Interviewer: This site on a HEPN domain-containing protein from Thermococcaceae mixes oily and aromatic helical surfaces with charged and polar groups. How does a 73-residue minibinder cover the first without stranding the second?

The target is: MKRAEVFWSAGEYMMKQGYYDIAAFNFEQAVQLRLKAILLELTGDVLKTHSIRTLLDAIGEALGRREEVRKFIREHRNDIKALEDTYVETRYEAVVYKDYDAEAIRKSAKLILDFVEEFVRKNGEHSKVANQEDEKEVSDDKELPQVSSSDKGGM

The starting binder is: SEEDANKIVIIIIQPKRGGKYQVMILIYDKKKKEWKLIEKGLKSKKEMKKLVKKVKKKYPNALILVIQGKSLN

Folding the sequences together gives this model.
């Protein structure tokens, strides 16, 4: 189970337990970890940053499709800002989160994850079948070279 | 080690006012696909460090999530 999936699942559990600030934090962490994992896979290196915007831009650069990512960032800048603010807010003060605040962060996080998963799959030249949840055998994308094996990455 | 492979442990540490730390420990059982919250409390720095050490001894692969800017930035 990849770290991003662990934190996402923990975030959903925290939602059910009523710990909305912790839930929001876990959703944001899941986004950062997934973006870092993708960037590591693409470049063999990882940026030491918590900026979701910077990580997205780097992924776009690595795949030679930076403009598509920058259009997404501009169109969804409020979602990205909200996630980055969630990280900052927990640093500076005990912010009280309600269920709808955590749900908004979850929604923003999912929007970004859905984009980047499709973005990466499209670069692997897989069919649109994968985007429609069709169970068709999209052959695994061509096996990417193991760009980094210092960590299993995928656990 | 083998029990570790079946469990995923997250230690969540959030600094609070007065030099205290909110500590939560979550365990995921991969076979049951269930989370459990096995610890939640406000701890002194000393208590928090002792608890983290105890958990890491039992679950060496426990993930630590610190909700404090510098170490999480």
């Amino acid at each position: 189970m990849k770290r991003a999936e662990v934190f996402w699942s923990a975030g959903e559990y925290m939602m059910k337990q009523g710990y909305y600030d912790i839930a929001a934090f876990n959703f944001e962490q899941a986004v950062q970890l997934r973006l870092k994992a993708i960037l590591l896979e693409l470049t063999g290196d990882v940026l030491k940053t918590h900026s979701i915007r910077t990580l997205l831009d780097a992924i776009g650069e690595a795949l030679g499709r930076r403009e598509e990512v920058r259009k997404f960032i501009r169109e969804h800048r409020n979602d990205i800002k909200a996630l980055e603010d969630t990280y900052v807010e927990t640093r500076y003060e005990a912010v009280v989160y309600k269920d709808y605040d955590a749900e908004a962060i979850r929604k923003s996080a999912k929007l970004i994850l859905d984009f980047v998963e499709e973005f990466v799959r499209k670069n692997g030249e897989h069919s649109k079948v994968a985007n429609q949840e069709d169970e068709k055998e999209v052959s695994d994308d061509k096996e990417l070279p193991q760009v980094s094996s210092s960590d299993k990455g995928g656990m | 080690s083998e029990e570790d492979a079946n469990k995923i442990v997250i230690i969540i540490i959030q600094p609070k006012r007065g030099g205290k730390y909110q500590v939560m420990i979550l365990i995921y059982d991969k076979k049951k696909k269930e989370w459990k919250l096995i610890e939640k409390g406000l701890k002194s720095k000393k208590e928090m460090k002792k608890l983290v050490k105890k958990v890491k001894k039992k679950y060496p692969n426990a993930l630590i999530l610190v909700i404090q800017g510098k170490s999480l930035n």

Designer: It begins by laying its strands against those helices. Binder Ile8, Ile10, Leu63 and Leu65 cover the region around target Val6 and Phe7, while binder Ile12, Met24, Leu26, Trp35 and Leu37 cover the surface from target Ala10 to Ile22. Every structure and binding effect here comes from computation, not measurement.

Interviewer: Each swap is in the binder, and each mutant is compared with the best design so far. What does Ile67→Leu do, in the loop after the fourth strand?

Designer: It is predicted to leave binding about the same. Isoleucine rests on target Phe25 and Thr90, while leucine keeps only Phe25, in a shifted pose. Moving the side chain's branch brings no evident benefit, so the starting design stays.

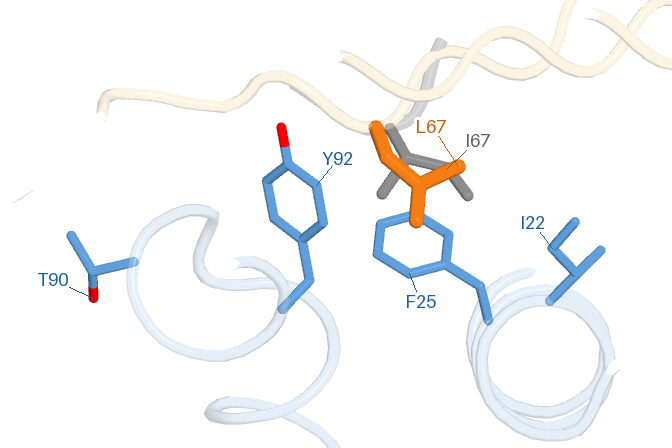
Ile67→Leu near target Ile22, Phe25, Thr90 and Tyr92, with the old side chain gray, the new one orange and target residues blue. The close-ups each come from a single predicted structure, whose polar contacts are dashed; the text counts only contacts that most of the models share.

Interviewer: And Leu37→Pro/Lys43→Tyr/Ile67→Leu?

Designer: That mutant is less likely to bind, by the model, which cannot place it confidently. Binder Leu37, in the third strand, had a backbone hydrogen bond to target Tyr13 and lay against Tyr13 and Tyr19; binder Lys43 had no stable contact. Proline lacks a backbone NH and suits strands poorly, making it a suspect, though its effect is not isolated.

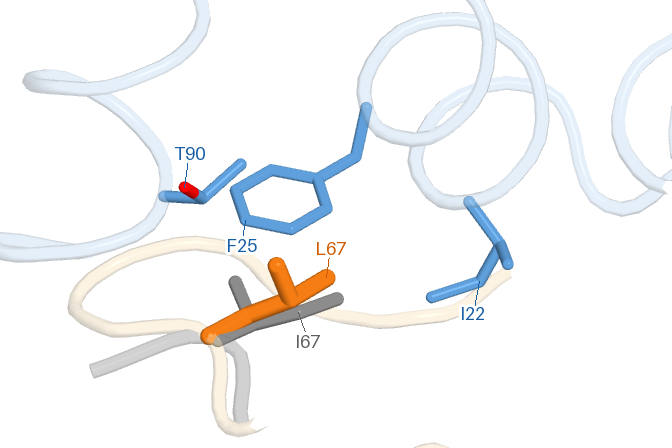
Ile67→Leu near target Ile22, Phe25 and Thr90, with the mutant overlaid on the earlier pose.

Interviewer: What about Ile67→Met?

Designer: This swap is expected to enhance affinity, and it gives the best design so far. Methionine retains target Phe25 and Thr90 and adds Ile22. Its longer, flexible chain probably spans a patch that neither branched residue fully covers.

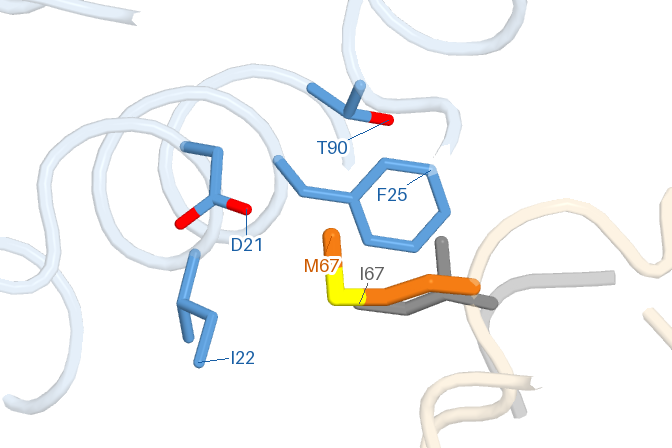
Ile67→Met beside target Asp21, Ile22, Phe25 and Thr90.

Interviewer: With Met67 in place, how does Ile10→Leu/Leu37→Phe/Gln68→Met fare?

Designer: The calculation has no clear preference, so it is not kept. Phe37 spreads over target Tyr13, Met14, Gln17 and Tyr19 but lacks the backbone hydrogen bond. Binder Leu10 keeps target Phe7 and loses Val6, and position 68 leaves target Arg91. Gains and losses may cancel as the pose moves.

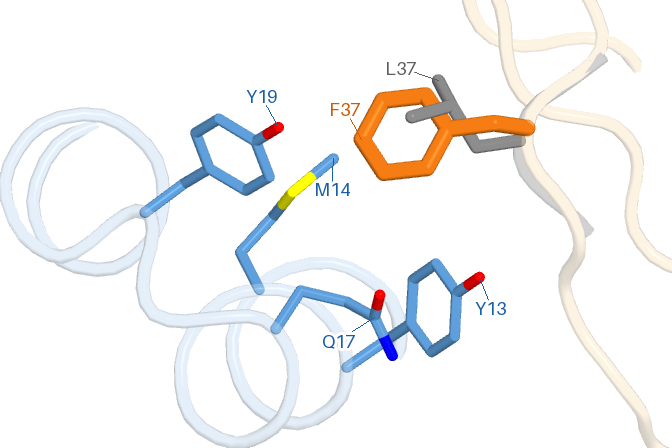
Leu37→Phe among target Tyr13, Met14, Gln17 and Tyr19.

Interviewer: What happens with Tyr28→Met/Trp35→Thr/Lys70→Ser?

Designer: It is strongly disfavored by the calculation, and no reliable pose emerges. Binder Tyr28 and Lys70 only grazed the target, whereas Trp35 covered target Val6, Ser9, Ala10 and Tyr13 and hydrogen-bonded to Ser9. Threonine cannot replace that broad ring, a plausible cause, although the other swaps may contribute.

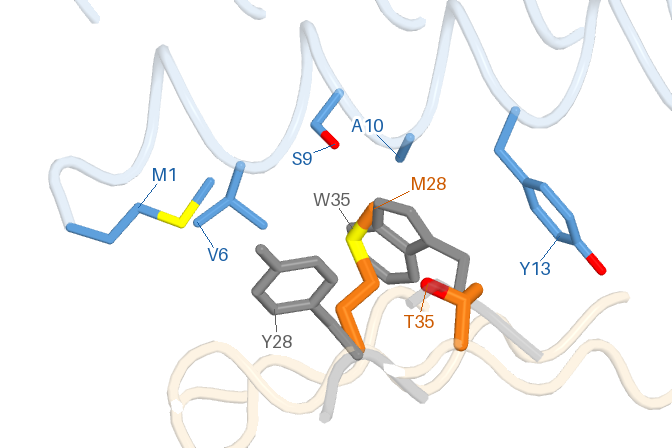
Trp35→Thr and Tyr28→Met near target Met1, Val6, Ser9, Ala10 and Tyr13, overlaid on the earlier pose.

Interviewer: And Pro15→Lys, in the first strand?

Designer: It is predicted to impair binding. Proline brushes target Tyr92, and lysine brushes Arg91 instead. The binder shifts, its Gln14 trading a hydrogen bond with target Asp21 for one with the Thr90 backbone, and its Leu63 leaving target Phe7. Proline's rigidity may help position this segment.

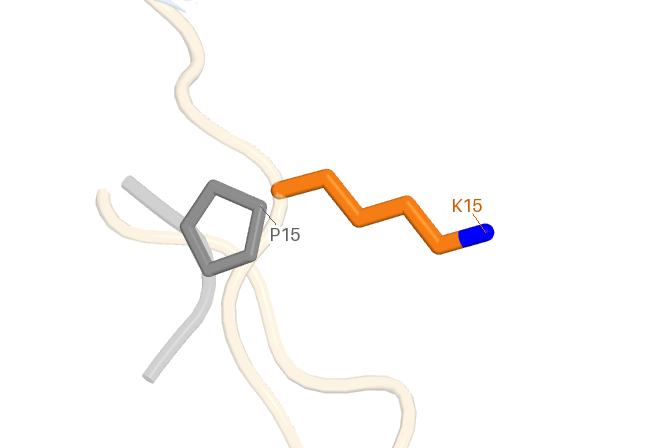
Pro15→Lys, with no target residue close enough to draw.

Interviewer: What does Lys36→Met do in the third strand?

Designer: The expected effect is reduced affinity. Either residue only skims target Tyr13, so local contacts do not explain it. In the altered pose, binder Met24 gains target Met14, but binder Ile10 and Leu65 lose target Val6 and Gln29, respectively.

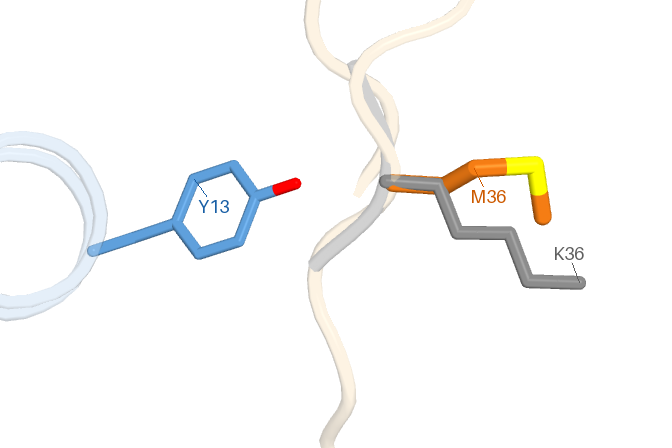
Lys36→Met beside target Tyr13.

Interviewer: How about Ile12→Val/Met24→Ala/Gly69→Glu?

Designer: This combination is predicted to destabilize the complex severely. Val12 still meets target Ile22, but Ala24, in the second strand, hardly reaches it and loses methionine's contact with target Tyr19. Glu69 lies against and hydrogen-bonds to target Tyr87, which glycine bound through its backbone. Lost hydrophobic bulk or lost loop flexibility could each be responsible.

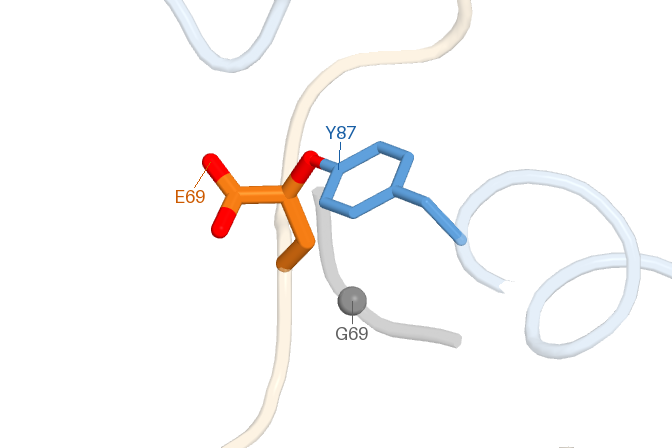
Gly69→Glu beside target Tyr87.

Interviewer: And Arg17→Lys, in the first strand?

Designer: By the model, that mutant is less likely to bind. Arginine lies against target Glu93, while lysine finds no lasting partner and the pose moves. The charge is unchanged, so arginine's reach and flat guanidinium group may be what matters.

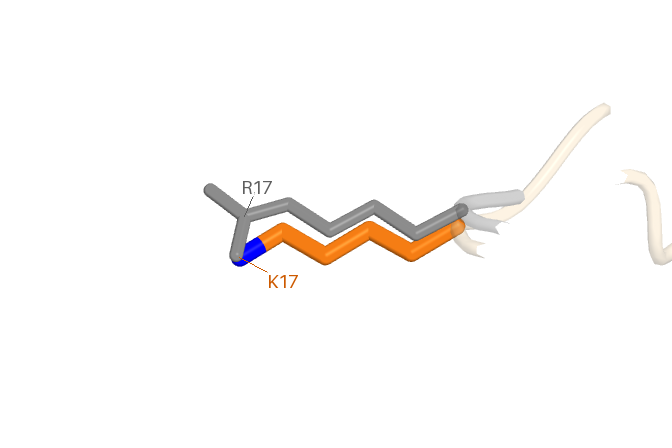
Arg17→Lys with the old binder overlaid on the new pose and no target residue close enough to draw.

Interviewer: Next door, what about Lys16→Leu?

Designer: The calculation disfavors it. Lysine's faint contact with target Tyr92 disappears. As the binder repositions, its Ile12 moves from target Ile22 to Phe25, and its Gln14 loses the hydrogen bond to target Asp21. A positive charge may suit this spot because target Glu93 is nearby.

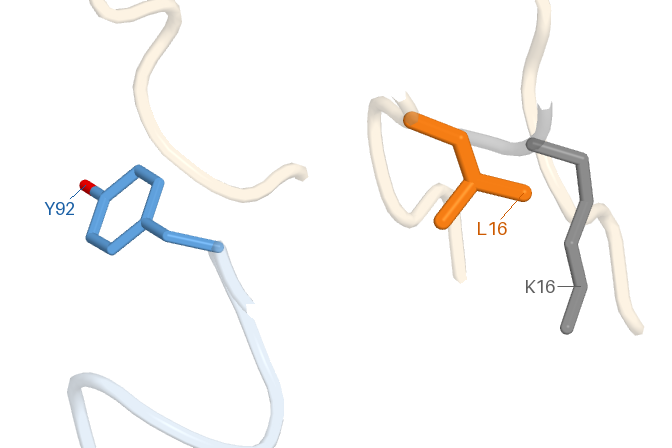
Lys16→Leu near target Tyr92.

Interviewer: In the loop beside Met67, what does Gln68→Trp do?

Designer: It is expected to reduce affinity. Glutamine rests against target Arg91, whereas tryptophan merely grazes the stretch from Thr90 to Glu93 in a displaced pose. The large ring apparently finds no pocket to settle into.

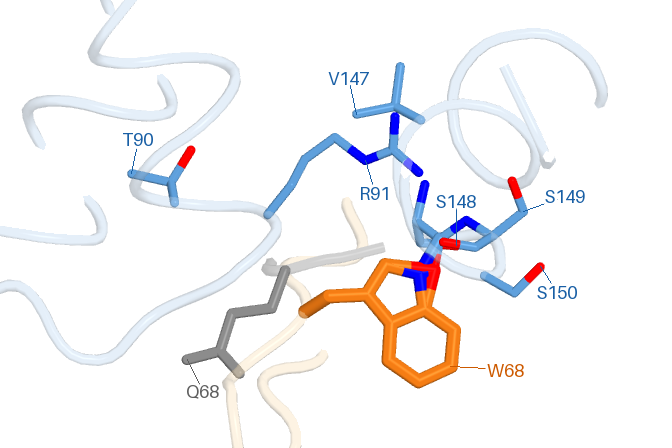
Gln68→Trp near target Thr90, Arg91 and Val147 through Ser150, with the old binder overlaid on the new pose.

Interviewer: And Gln68→Met by itself?

Designer: Binding is predicted to be greatly impaired. Methionine contacts target Arg91 and Tyr92 and forms a backbone-to-backbone hydrogen bond with Thr90. But the pose changes, pulling binder Ile8 off target Val6 and binder Ile10 off Val6 and Phe7. Local gains may come at the helix's expense. The earlier combination containing Met68, where it made no stable contact, was roughly neutral, so context seems to matter.

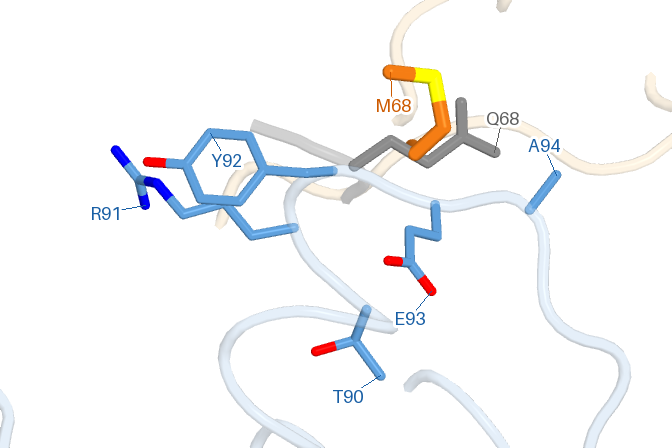
Gln68→Met near target Thr90 through Ala94, with the old binder overlaid on the new pose.

Interviewer: What about Gln68→Gly?

Designer: The calculation favors it, making this the best design so far. A backbone hydrogen bond to target Arg91 replaces glutamine's packing there, and binder Met24 gains target Met14 as the pose adjusts. Glycine's freedom may let the loop approach without having to accommodate a side chain.

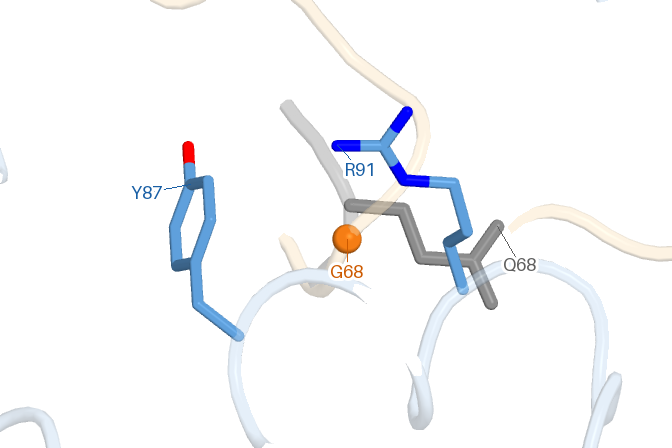
Gln68→Gly near target Tyr87 and Arg91, with the old binder overlaid on the new pose.

Interviewer: Carrying Met67 and Gly68 forward, how does Met24→Phe/Asn61→Lys/Val66→Leu compare?

Designer: It is predicted to stabilize the complex and becomes the best design so far. Phe24 meets the same target residues as methionine, Met14, Tyr19 and Ile22, perhaps filling the space better with its rigid ring. Binder position 61 still has no stable contact, and 66 still just brushes target Phe25. Elsewhere, binder Gln14 gains a hydrogen bond to the target's Thr90 backbone, and binder Leu37 gains target Tyr19. No single swap can be credited.

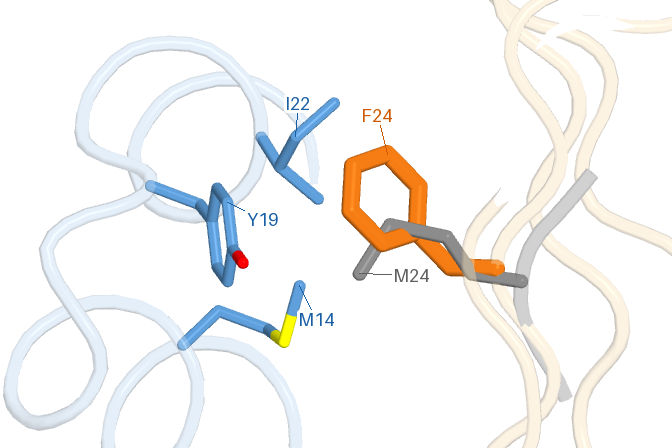
Met24→Phe against target Met14, Tyr19 and Ile22.

Interviewer: From there, what does Phe24→Leu/Leu37→Gln/Leu65→Val give?

Designer: A mutant less likely to bind, according to the model. Leu24 loses target Met14, Gln37 loses target Tyr19 while keeping the backbone bond to Tyr13, and Val65 loses target Gln29. Each swap is smaller or more polar, so thinner hydrophobic coverage is a reasonable inference.

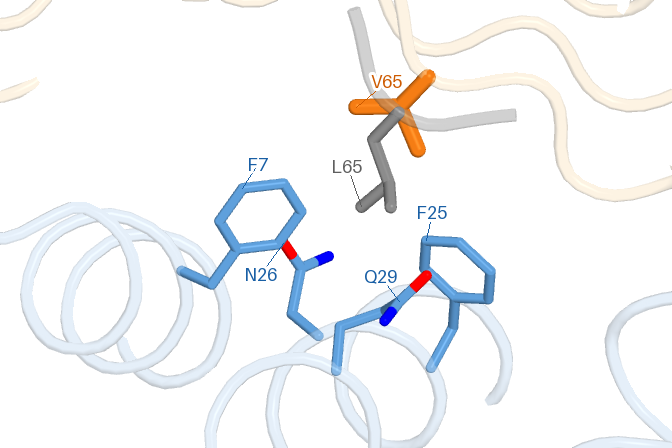
Leu65→Val near target Phe7, Phe25, Asn26 and Gln29.

Interviewer: And Lys56→Leu, in the binder's second helix?

Designer: Affinity is expected to stay much the same. Neither side chain has a lasting target contact. Binder Lys40 picks up a hydrogen bond to target Tyr19 without evident benefit, and the swap is not retained.

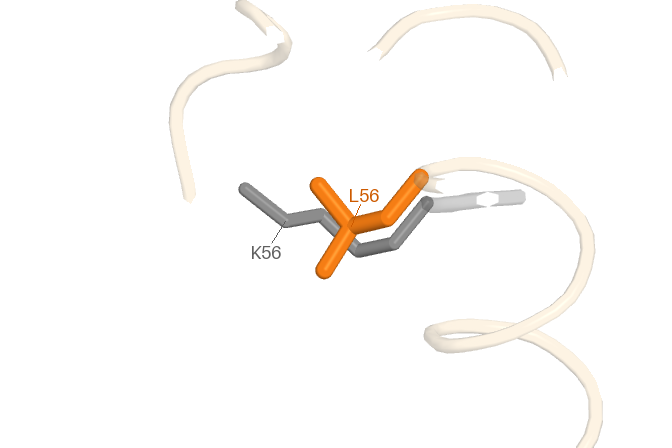
Lys56→Leu, with no target residue close enough to draw.

Interviewer: How does Lys16→Tyr/Lys36→Thr/Met67→Leu turn out?

Designer: The prediction is that it destabilizes the complex. In the best design so far, binder Lys16 forms a salt bridge with target Glu93, which uncharged tyrosine cannot preserve. Leu67 keeps target Ile22 and Phe25 but loses Thr90, and position 36 still only skims target Tyr13. The pose shifts, and the causes cannot be separated.

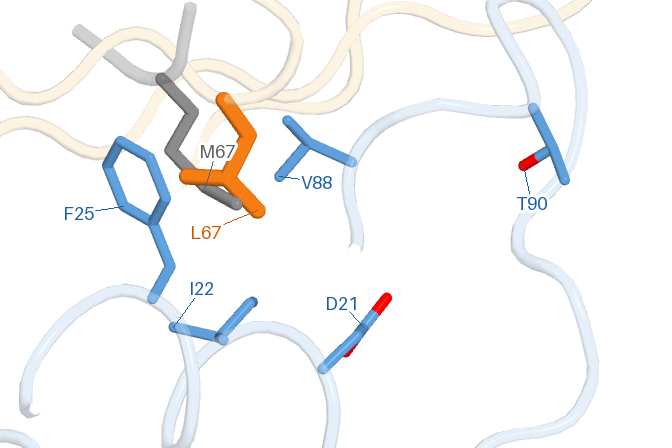
Met67→Leu near target Asp21, Ile22, Phe25, Val88 and Thr90.

Interviewer: What about Leu65→Met, in the fourth strand?

Designer: It is neither favored nor disfavored by the calculation, so leucine stays. Methionine keeps target Phe7, Phe25 and Gln29 and adds Asn26 in a shifted pose. Reaching a polar amide with an oily side chain apparently adds little.

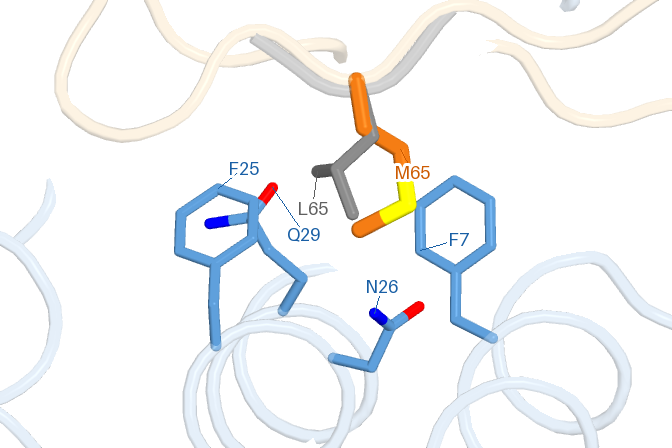
Leu65→Met near target Phe7, Phe25, Asn26 and Gln29, with the old binder overlaid on the new pose.

Interviewer: Which design comes out best overall?

Designer: The one with Met24→Phe/Asn61→Lys/Val66→Leu/Ile67→Met/Gln68→Gly. By the model, it is far more likely to bind than the starting design, and its interface is confidently predicted.

Its sequence is: SEEDANKIVIIIIQPKRGGKYQVFILIYDKKKKEWKLIEKGLKSKKEMKKLVKKVKKKYPKALILLMGGKSLN

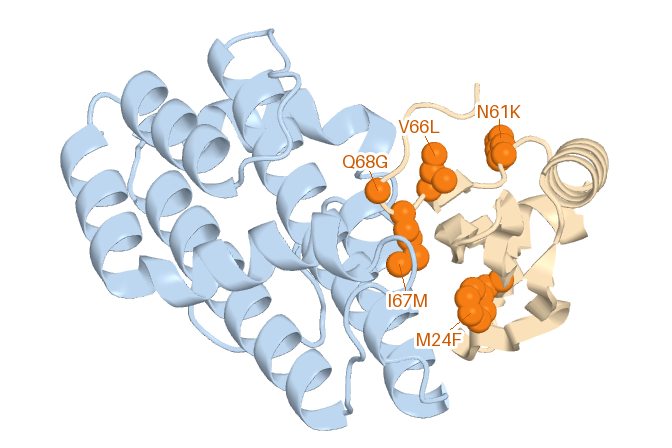
The whole final complex, with the target pale blue, the binder pale orange and side chains that differ from the start as orange spheres.

Interviewer: So what does this target want from a binder?

Designer: The predictions favor continuous hydrophobic cover on its helices. Binder Ile8, Ile10, Leu63 and Leu65 supply aliphatic side chains around target Val6 and Phe7, with methionine equally acceptable at 65. Binder Trp35 provides a broad ring and a hydrogen bond to target Ser9. Binder Ile12, Phe24, Leu26 and Leu37 cover the patch formed by target Tyr13, Met14, Tyr19 and Ile22.

In the binder's loop, the calculation prefers flexible methionine at 67, spanning target Ile22, Phe25 and Thr90, and glycine at 68, whose backbone bonds to target Arg91. At the polar edge, the favored design has binder Gln14 bonded to target Asp21 and Thr90 and binder Lys16 paired with target Glu93, and it retains binder Pro15, Arg17 and Lys36.

The predictions argue against a bulky hydrophobic residue at binder position 68 as a lone swap, and against removing the charge at 16. Less directly, since these swaps came in combinations, they discourage proline at 37 and small side chains at 24 or 35. They give little reason to pursue a new local contact if it costs coverage of the target's helices.